# Nanobody mutations against a YchJ-like domain

The starting nanobody covered a surface made mostly of β-strands on its target, a bacterial YchJ-like middle NTF2-like domain-containing protein. Its CDR2 paired backbone to backbone with one strand, while CDR1 and CDR3 reached across the adjoining side chains. All structures and binding outcomes here are computed predictions rather than measurements.

Target sequence: MTVSLCPCLSNKTYQTCCKPFHDGVAFPKTAIELMRSRYSAYVLQLTDYLVLSTHPDKQNRGLKESILQSMKDTQWINLKILKSSLGLEIDKIGKVEFQADYINSNNHETLHEISRFKRHKSNWVYYDGIIMNNP

Starting nanobody: QVQLQESGGGLVQAGGSLRLSCAASGSTFDITAMGWYRQAPGKQRELVAVIGNVQTYYADSVKGRFTISRDNAKNTVYLQMDSLRPEDTAVYYCNATVNKGTRQNYWGQGTQVTVSS

The predicted pose of the binder on its target:
């Protein structure tokens, strides 16, 4: 229980993968690393990390409560990163398109999102996303 | 392009156990999750358990009694059902989810589980 693989599917242990980011002792160097660290935070219900890794322009007083509400009765089952653009160490913006399966209230659903990331004071942060879940 | 073959259903007394198996074949590379649903007479099909790459889900009605597991080498998912109750009586369907742009579900033909008092 103390040693387990990171929920972000990196095949590294949590201790060597996302935990340094969640503890604030290291920072993601790419948008994909940030995206994976935020995914792990959703799985592990690390609400404060999700607030802190969101761009200040998107941090309103209700953000933490909104995140807590979105986690209610949600279990993340699978993650698949489809593609990304920019978001490298030299870039200032990035996009990551992914599909994440989850169960909510006994329903199996899929989130398909293109997430946008920006730098804030040299660190990657989440900006917003476009939901692609059309029938 | 995904075919599912279920086995392991049958008649069992309350308190007993059964193990269901579901083998996937065809284009299995794109499967993102596998699971079990069930449908009792006159009721809607309901989710029982799902296993993916991150977490496993169980419906509240089966937690602690049912265990889903996966053998990736055989592309097979199992449902171990312990402490069975008459209300577990249903047709159990294997499901595989594929996400290639749009979400697609593949279903087995179902296997009957009957739990007698």

Residues are numbered sequentially along each chain, without an antibody numbering scheme. Every mutation was made in the nanobody.

## Trial 1: A59S

Ala59 in CDR2 only grazed the target's Asn106. Versus the starting design, the A59S variant was predicted to bind about equally well, and it was not kept. Serine made the same glancing contact, so its hydroxyl apparently added little.

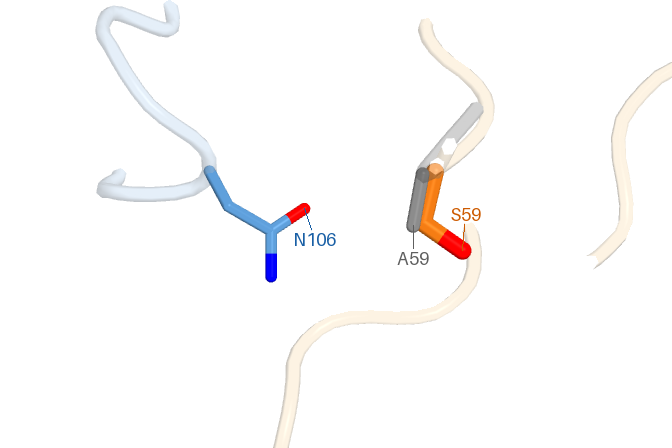
A59S beside the target's Asn106, with the old side chain in gray, the new one in orange and the target's residues in blue. In every panel, a dashed line is a polar contact in that particular model; the discussion ignores those that don't recur across predictions.

## Trial 2: T97K

Thr97 in CDR3 rested against the target's His108. When T97K was introduced, predicted binding declined. The variant could not be placed reliably on the target, so it is only a guess that the long, charged lysine lacked room.

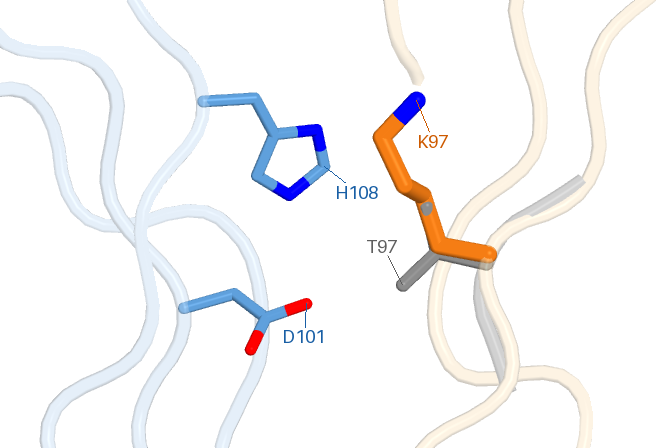
T97K with the target's Asp101 and His108.

## Trial 3: Y57N

Tyr57 in CDR2 lay against the target's Gln75, Ile103 and Asn106 and hydrogen-bonded to Asn106. Against the starting design, Y57N came out far weaker in the prediction. Its placement was also uncertain, but a short amide probably could not cover the surface that the ring had spanned.

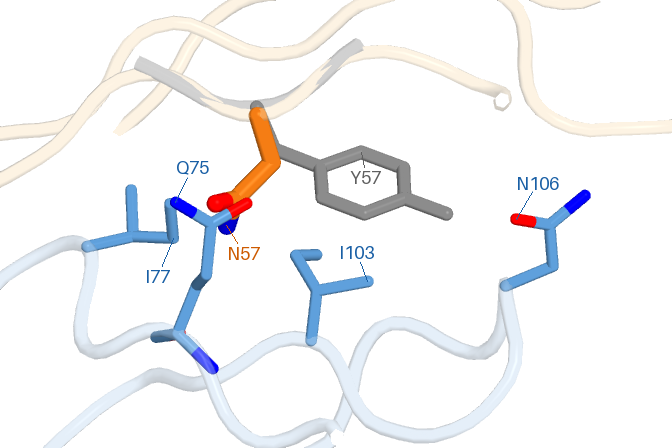
Y57N laid onto the earlier design's pose, with the target's Gln75, Ile77, Ile103 and Asn106.

## Trial 4: T56M

Thr56 in CDR2 brushed the target's Gln75. The T56M variant's predicted grip was tighter than before, making it the best design so far. Methionine itself still only brushed Gln75. The binder's Gln55 gained contact with the target's Trp76, while its Asn53 lost a hydrogen bond to the target's Asn78. These shifts did not clearly explain the gain.

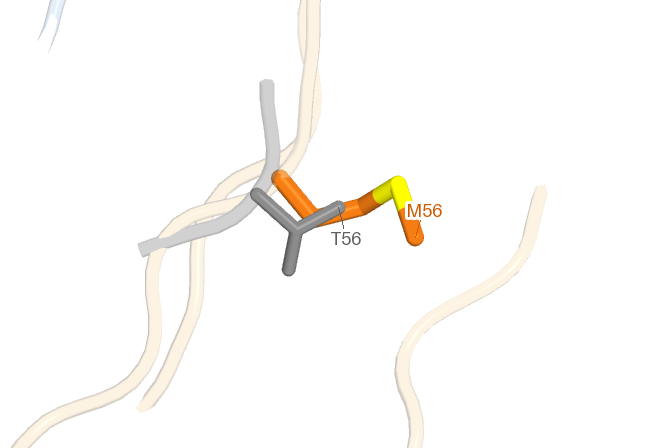
T56M, with no target residue close enough to be drawn.

## Trial 5: A33V

Ala33 in CDR1 just reached the target's Ile77, Asp101 and His108. The A33V variant was expected to bind more strongly and was carried forward. Valine fitted against all of these and Asn78, probably filling space that alanine had left open. The binder's Gly101 also gained backbone hydrogen bonds to the target's Gln99 and His112, although its Thr32 lost the bond to the target's Asp101.

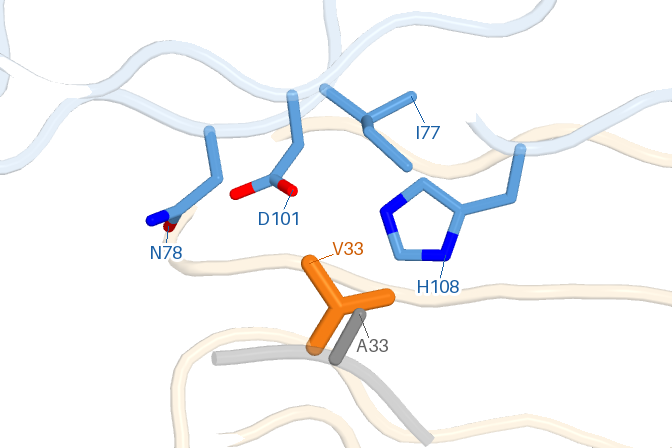
A33V with the target's Ile77, Asn78, Asp101 and His108.

## Trial 6: Y57Q

Tyr57 now lay against the target's Gln75 and Ile103, still hydrogen-bonded to Asn106. Versus the best design so far, the Y57Q variant was predicted to be a much weaker binder. Glutamine touched the target's Gln75, Ile77 and Ile103 and bonded to the Trp76 backbone, but the Asn106 bond was gone. With both amides faring badly, the position seemed to need tyrosine's broad ring, the reach of its hydroxyl, or both.

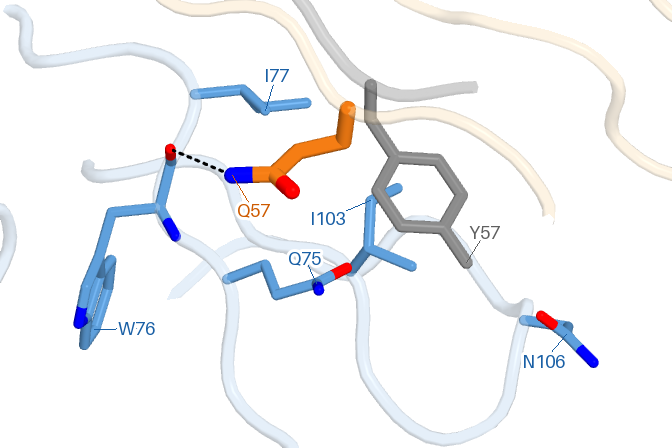
Y57Q with the target's Gln75, Trp76, Ile77, Ile103 and Asn106.

## Trial 7: T32D

Thr32 in CDR1 leaned on the target's Lys80. With T32D, predicted binding improved, and the mutation was kept. Aspartate preserved that contact and added a salt bridge to Lys80, while the binder's Asp30 lost its own bridge to that lysine. Position 32 may simply have been the better place for the pairing charge.

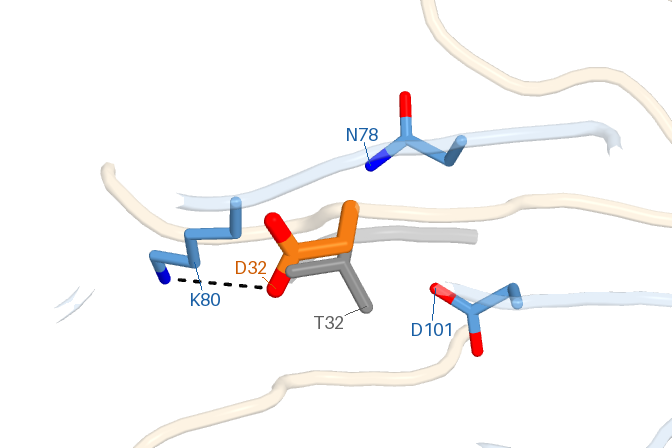
T32D with the target's Asn78, Lys80 and Asp101.

## Trial 8: Q104K

Gln104 in CDR3 had no lasting contact with the target. Q104K proved weaker in the prediction than the best design so far. Lysine found no partner either, but the binder's Gly101 lost its backbone bonds to the target's Gln99 and His112, and its Asn99 came away from Gln99. The mutation may have shifted CDR3 indirectly.

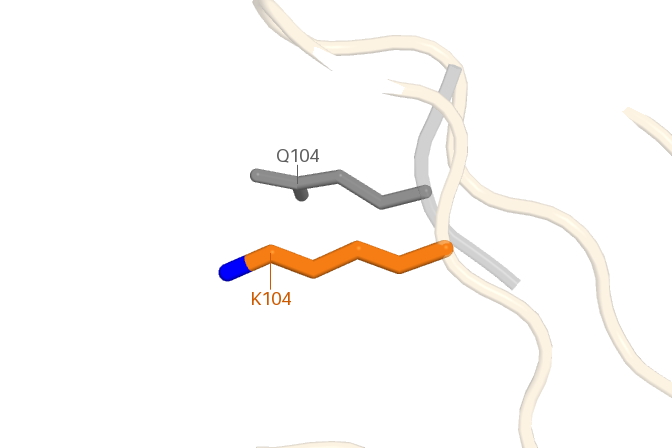
Q104K, with no target residue near enough to be shown.

## Trial 9: T97N

Thr97 still rested against the target's His108. The T97N variant's computed grip was far looser than before. Asparagine kept that contact, yet the binder's Asn99 lost its hydrogen bond to the target's Asp101, and its Gly101 lost the bonds to the target's Gln99 and His112. Taken with T97K, this suggested that compact, branched threonine helped hold CDR3 in position.

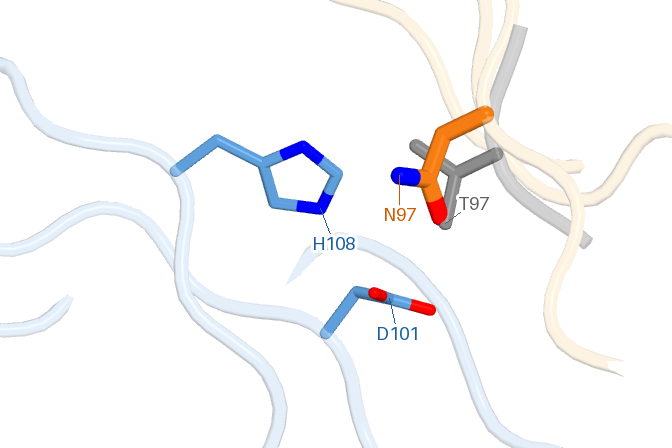
T97N with the target's Asp101 and His108.

## Trial 10: K100Y

Lys100 in CDR3 skimmed the target's Gln99. The K100Y variant was predicted to bind less strongly. Tyrosine made no consistent contact, and the binder's Arg103 lost a hydrogen bond to the target's Thr110. The bulky ring may have disturbed the loop while offering nothing in return.

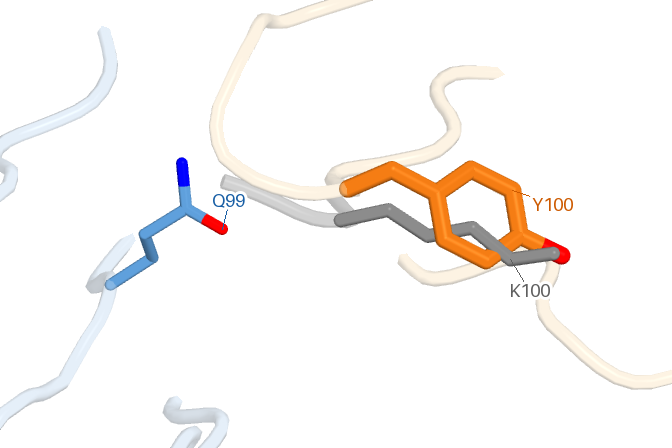
K100Y beside the target's Gln99.

## Trial 11: Y58N, K100N and N105D

Tyr58 in CDR2 and Asn105 in CDR3 had no stable target contacts, and Lys100 only skimmed the target's Gln99. Versus the best design so far, the triple variant was the stronger binder in the prediction, and all three mutations were carried forward. Asn100 skimmed Gln99 in turn, and the other two stayed clear of the target. The contacts did not explain the gain, and no single mutation could be credited.

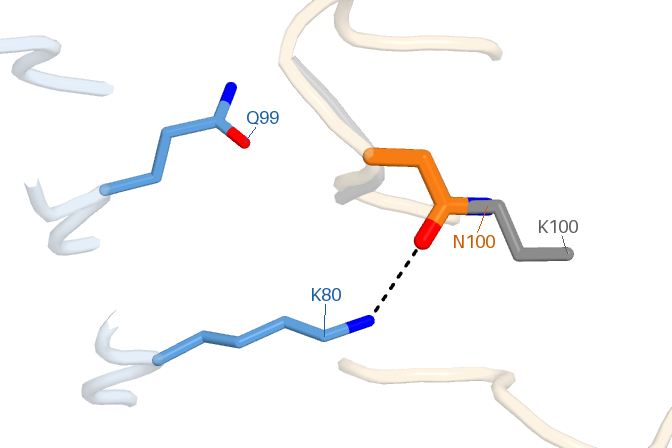
K100N with the target's Lys80 and Gln99.

## Trial 12: G52K

Gly52 in CDR2 made slight contact with the target's Ile77 and Asn78. When G52K was introduced, predicted binding fell. Lysine pressed against Asn78, but the binder's Asn53 lost its backbone bond to that residue, and its Val54 and Gln55 lost side-chain contact with the target's Leu9 and Ile77, respectively. A long side chain probably crowded the stretch of CDR2 that paired with the target strand.

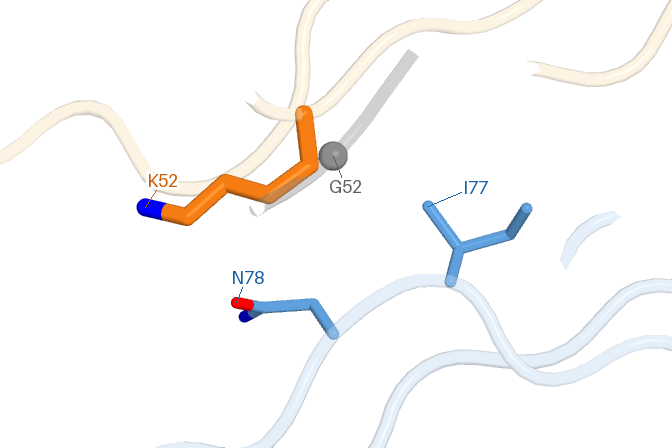
G52K with the target's Ile77 and Asn78.

## Trial 13: D32T, G52D and N99S

Asp32 formed a salt bridge with the target's Lys80, and Gly52 sat near its Ile77 and Asn78. Asn99 in CDR3 touched the target's Gln99 and hydrogen-bonded to its Asp101 and, through backbone, to Lys80. This combination was predicted to be far weaker than the best design so far, and it gave no dependable pose. Removing the charge at position 32, crowding position 52 and shortening position 99 could each have contributed.

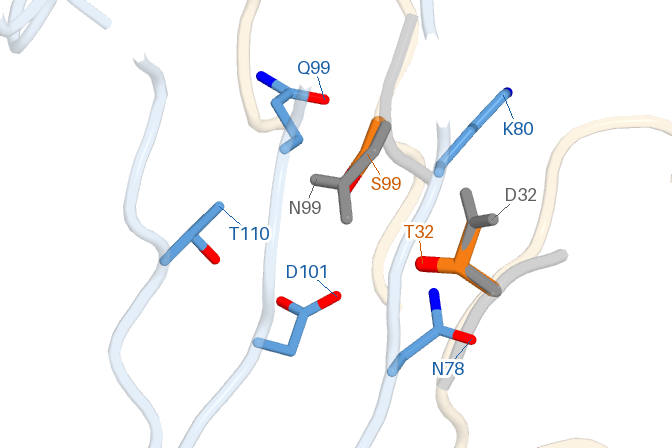
N99S and D32T with the target's Asn78, Lys80, Gln99, Asp101 and Thr110.

## Trial 14: R103I

Arg103 in CDR3 lay along the target's His108 and hydrogen-bonded to its backbone, its side chain and Thr110. The R103I variant's modelled grip was looser than before. Isoleucine merely touched Thr110, and the binder's Gly101 lost its bond to the target's His112. Nonpolar contact apparently could not replace arginine's reach and hydrogen bonding.

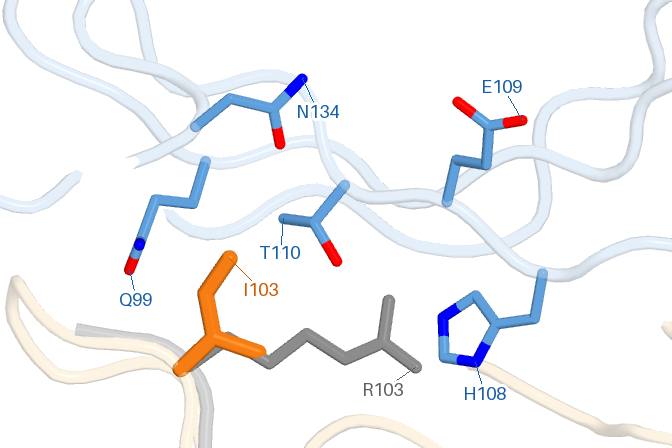
R103I with the target's Gln99, His108, Glu109, Thr110 and Asn134.

## Trial 15: N53F

Asn53 in CDR2 touched the target's Leu9 and Asn78, made backbone hydrogen bonds with Ile77 and Asn78, and bonded to the Leu79 backbone. The N53F variant was expected to bind about as strongly and was not kept. Phenylalanine retained only the backbone bond to Asn78, so asparagine's many contacts seemed to overstate its importance.

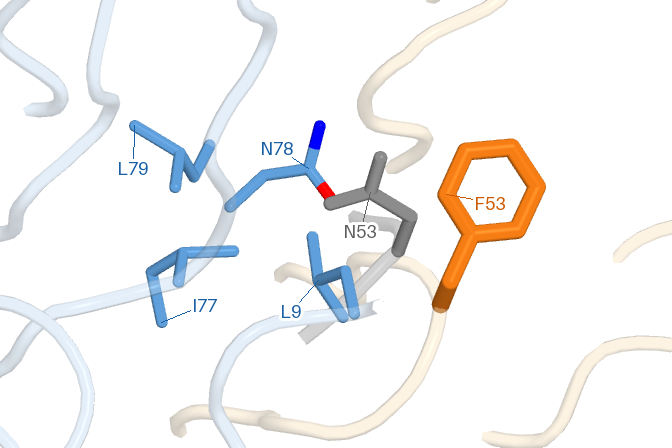
N53F with the target's Leu9, Ile77, Asn78 and Leu79.

## Trial 16: D32Y

Asp32 lay against the target's Lys80 and paired with its charge. Versus the best design so far, the D32Y variant was a far weaker binder in the prediction. Tyrosine held no lasting contact, and hydrogen bonds from other binder residues to the target's Asn78, Asp101 and His112 disappeared. The lost charge and the added bulk probably both mattered.

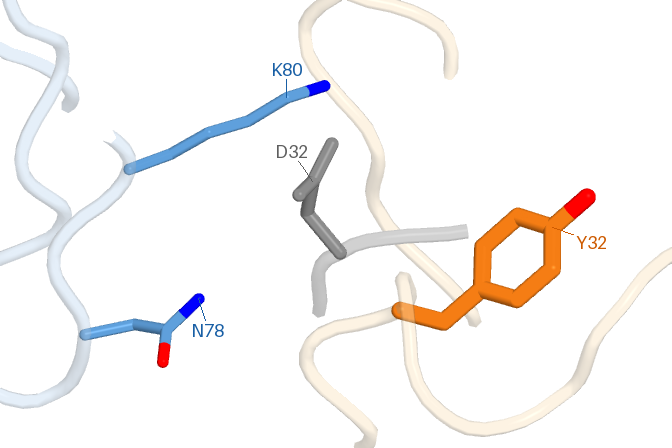
D32Y with the target's Asn78 and Lys80.

## Trial 17: N53T

Asn53 still contacted the target's Leu9, Ile77, Asn78 and Leu79. With N53T, predicted binding held roughly steady, and the mutation was not adopted. Threonine touched Leu9 and bonded to Asn78 through both backbone and side chain. The backbone bond to Asn78, shared by every residue tried here, may have mattered more than the side chain.

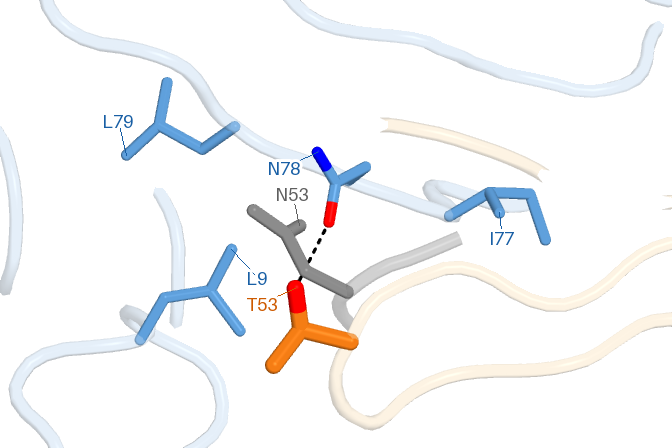
N53T with the target's Leu9, Ile77, Asn78 and Leu79.

## The final design

The best design overall came from trial 11 and carried T32D, A33V, T56M, Y58N, K100N and N105D. It was predicted to bind far better than the start, with a confidently modelled interface.

Final nanobody: QVQLQESGGGLVQAGGSLRLSCAASGSTFDIDVMGWYRQAPGKQRELVAVIGNVQMYNADSVKGRFTISRDNAKNTVYLQMDSLRPEDTAVYYCNATVNNGTRQDYWGQGTQVTVSS

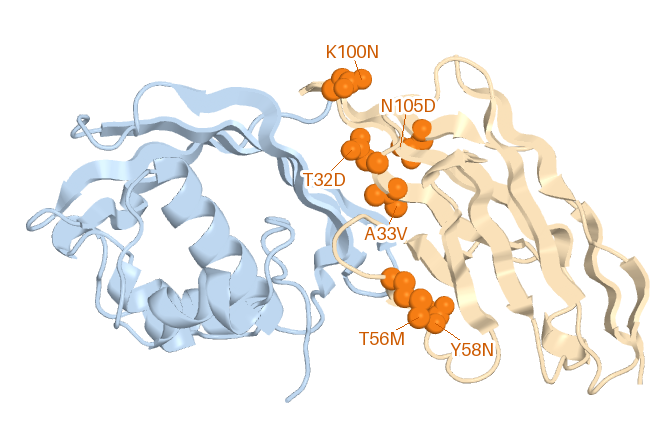
The whole final complex, with the target in pale blue, the binder in pale orange and the side chains that differ from the start as orange spheres.

## What this target wants from a binder

The predictions favored a CDR2 whose residues 53 to 55 paired through backbone with the target's Ile77, with glycine at position 52 leaving room. Next to that strand, they favored small hydrophobic Val33 against the target's Ile77, Asn78, Asp101 and His108. They also favored aromatic Tyr57 spanning the target's Gln75, Ile103 and Asn106, and acidic Asp32 facing its Lys80. In the final model, the binder's Asp30 paired with that lysine too.

In CDR3, the predictions favored compact Thr97 against the target's His108, and long, polar Arg103 bonding to its His108 and Thr110. Weaker variants often lost the bonds from the binder's Gly101 backbone to the target's Gln99 and His112, or from its Asn99 to the target's Asp101, so these looked worth preserving. Met56 and the combined Asn58, Asn100 and Asp105 were favored without a clear structural reason, while positions 53 and 59 tolerated the mutations tried.

The predictions argued against amides at position 57, lysine or asparagine at 97, tyrosine at 32 or 100, lysine at 52 or 104, and isoleucine at 103.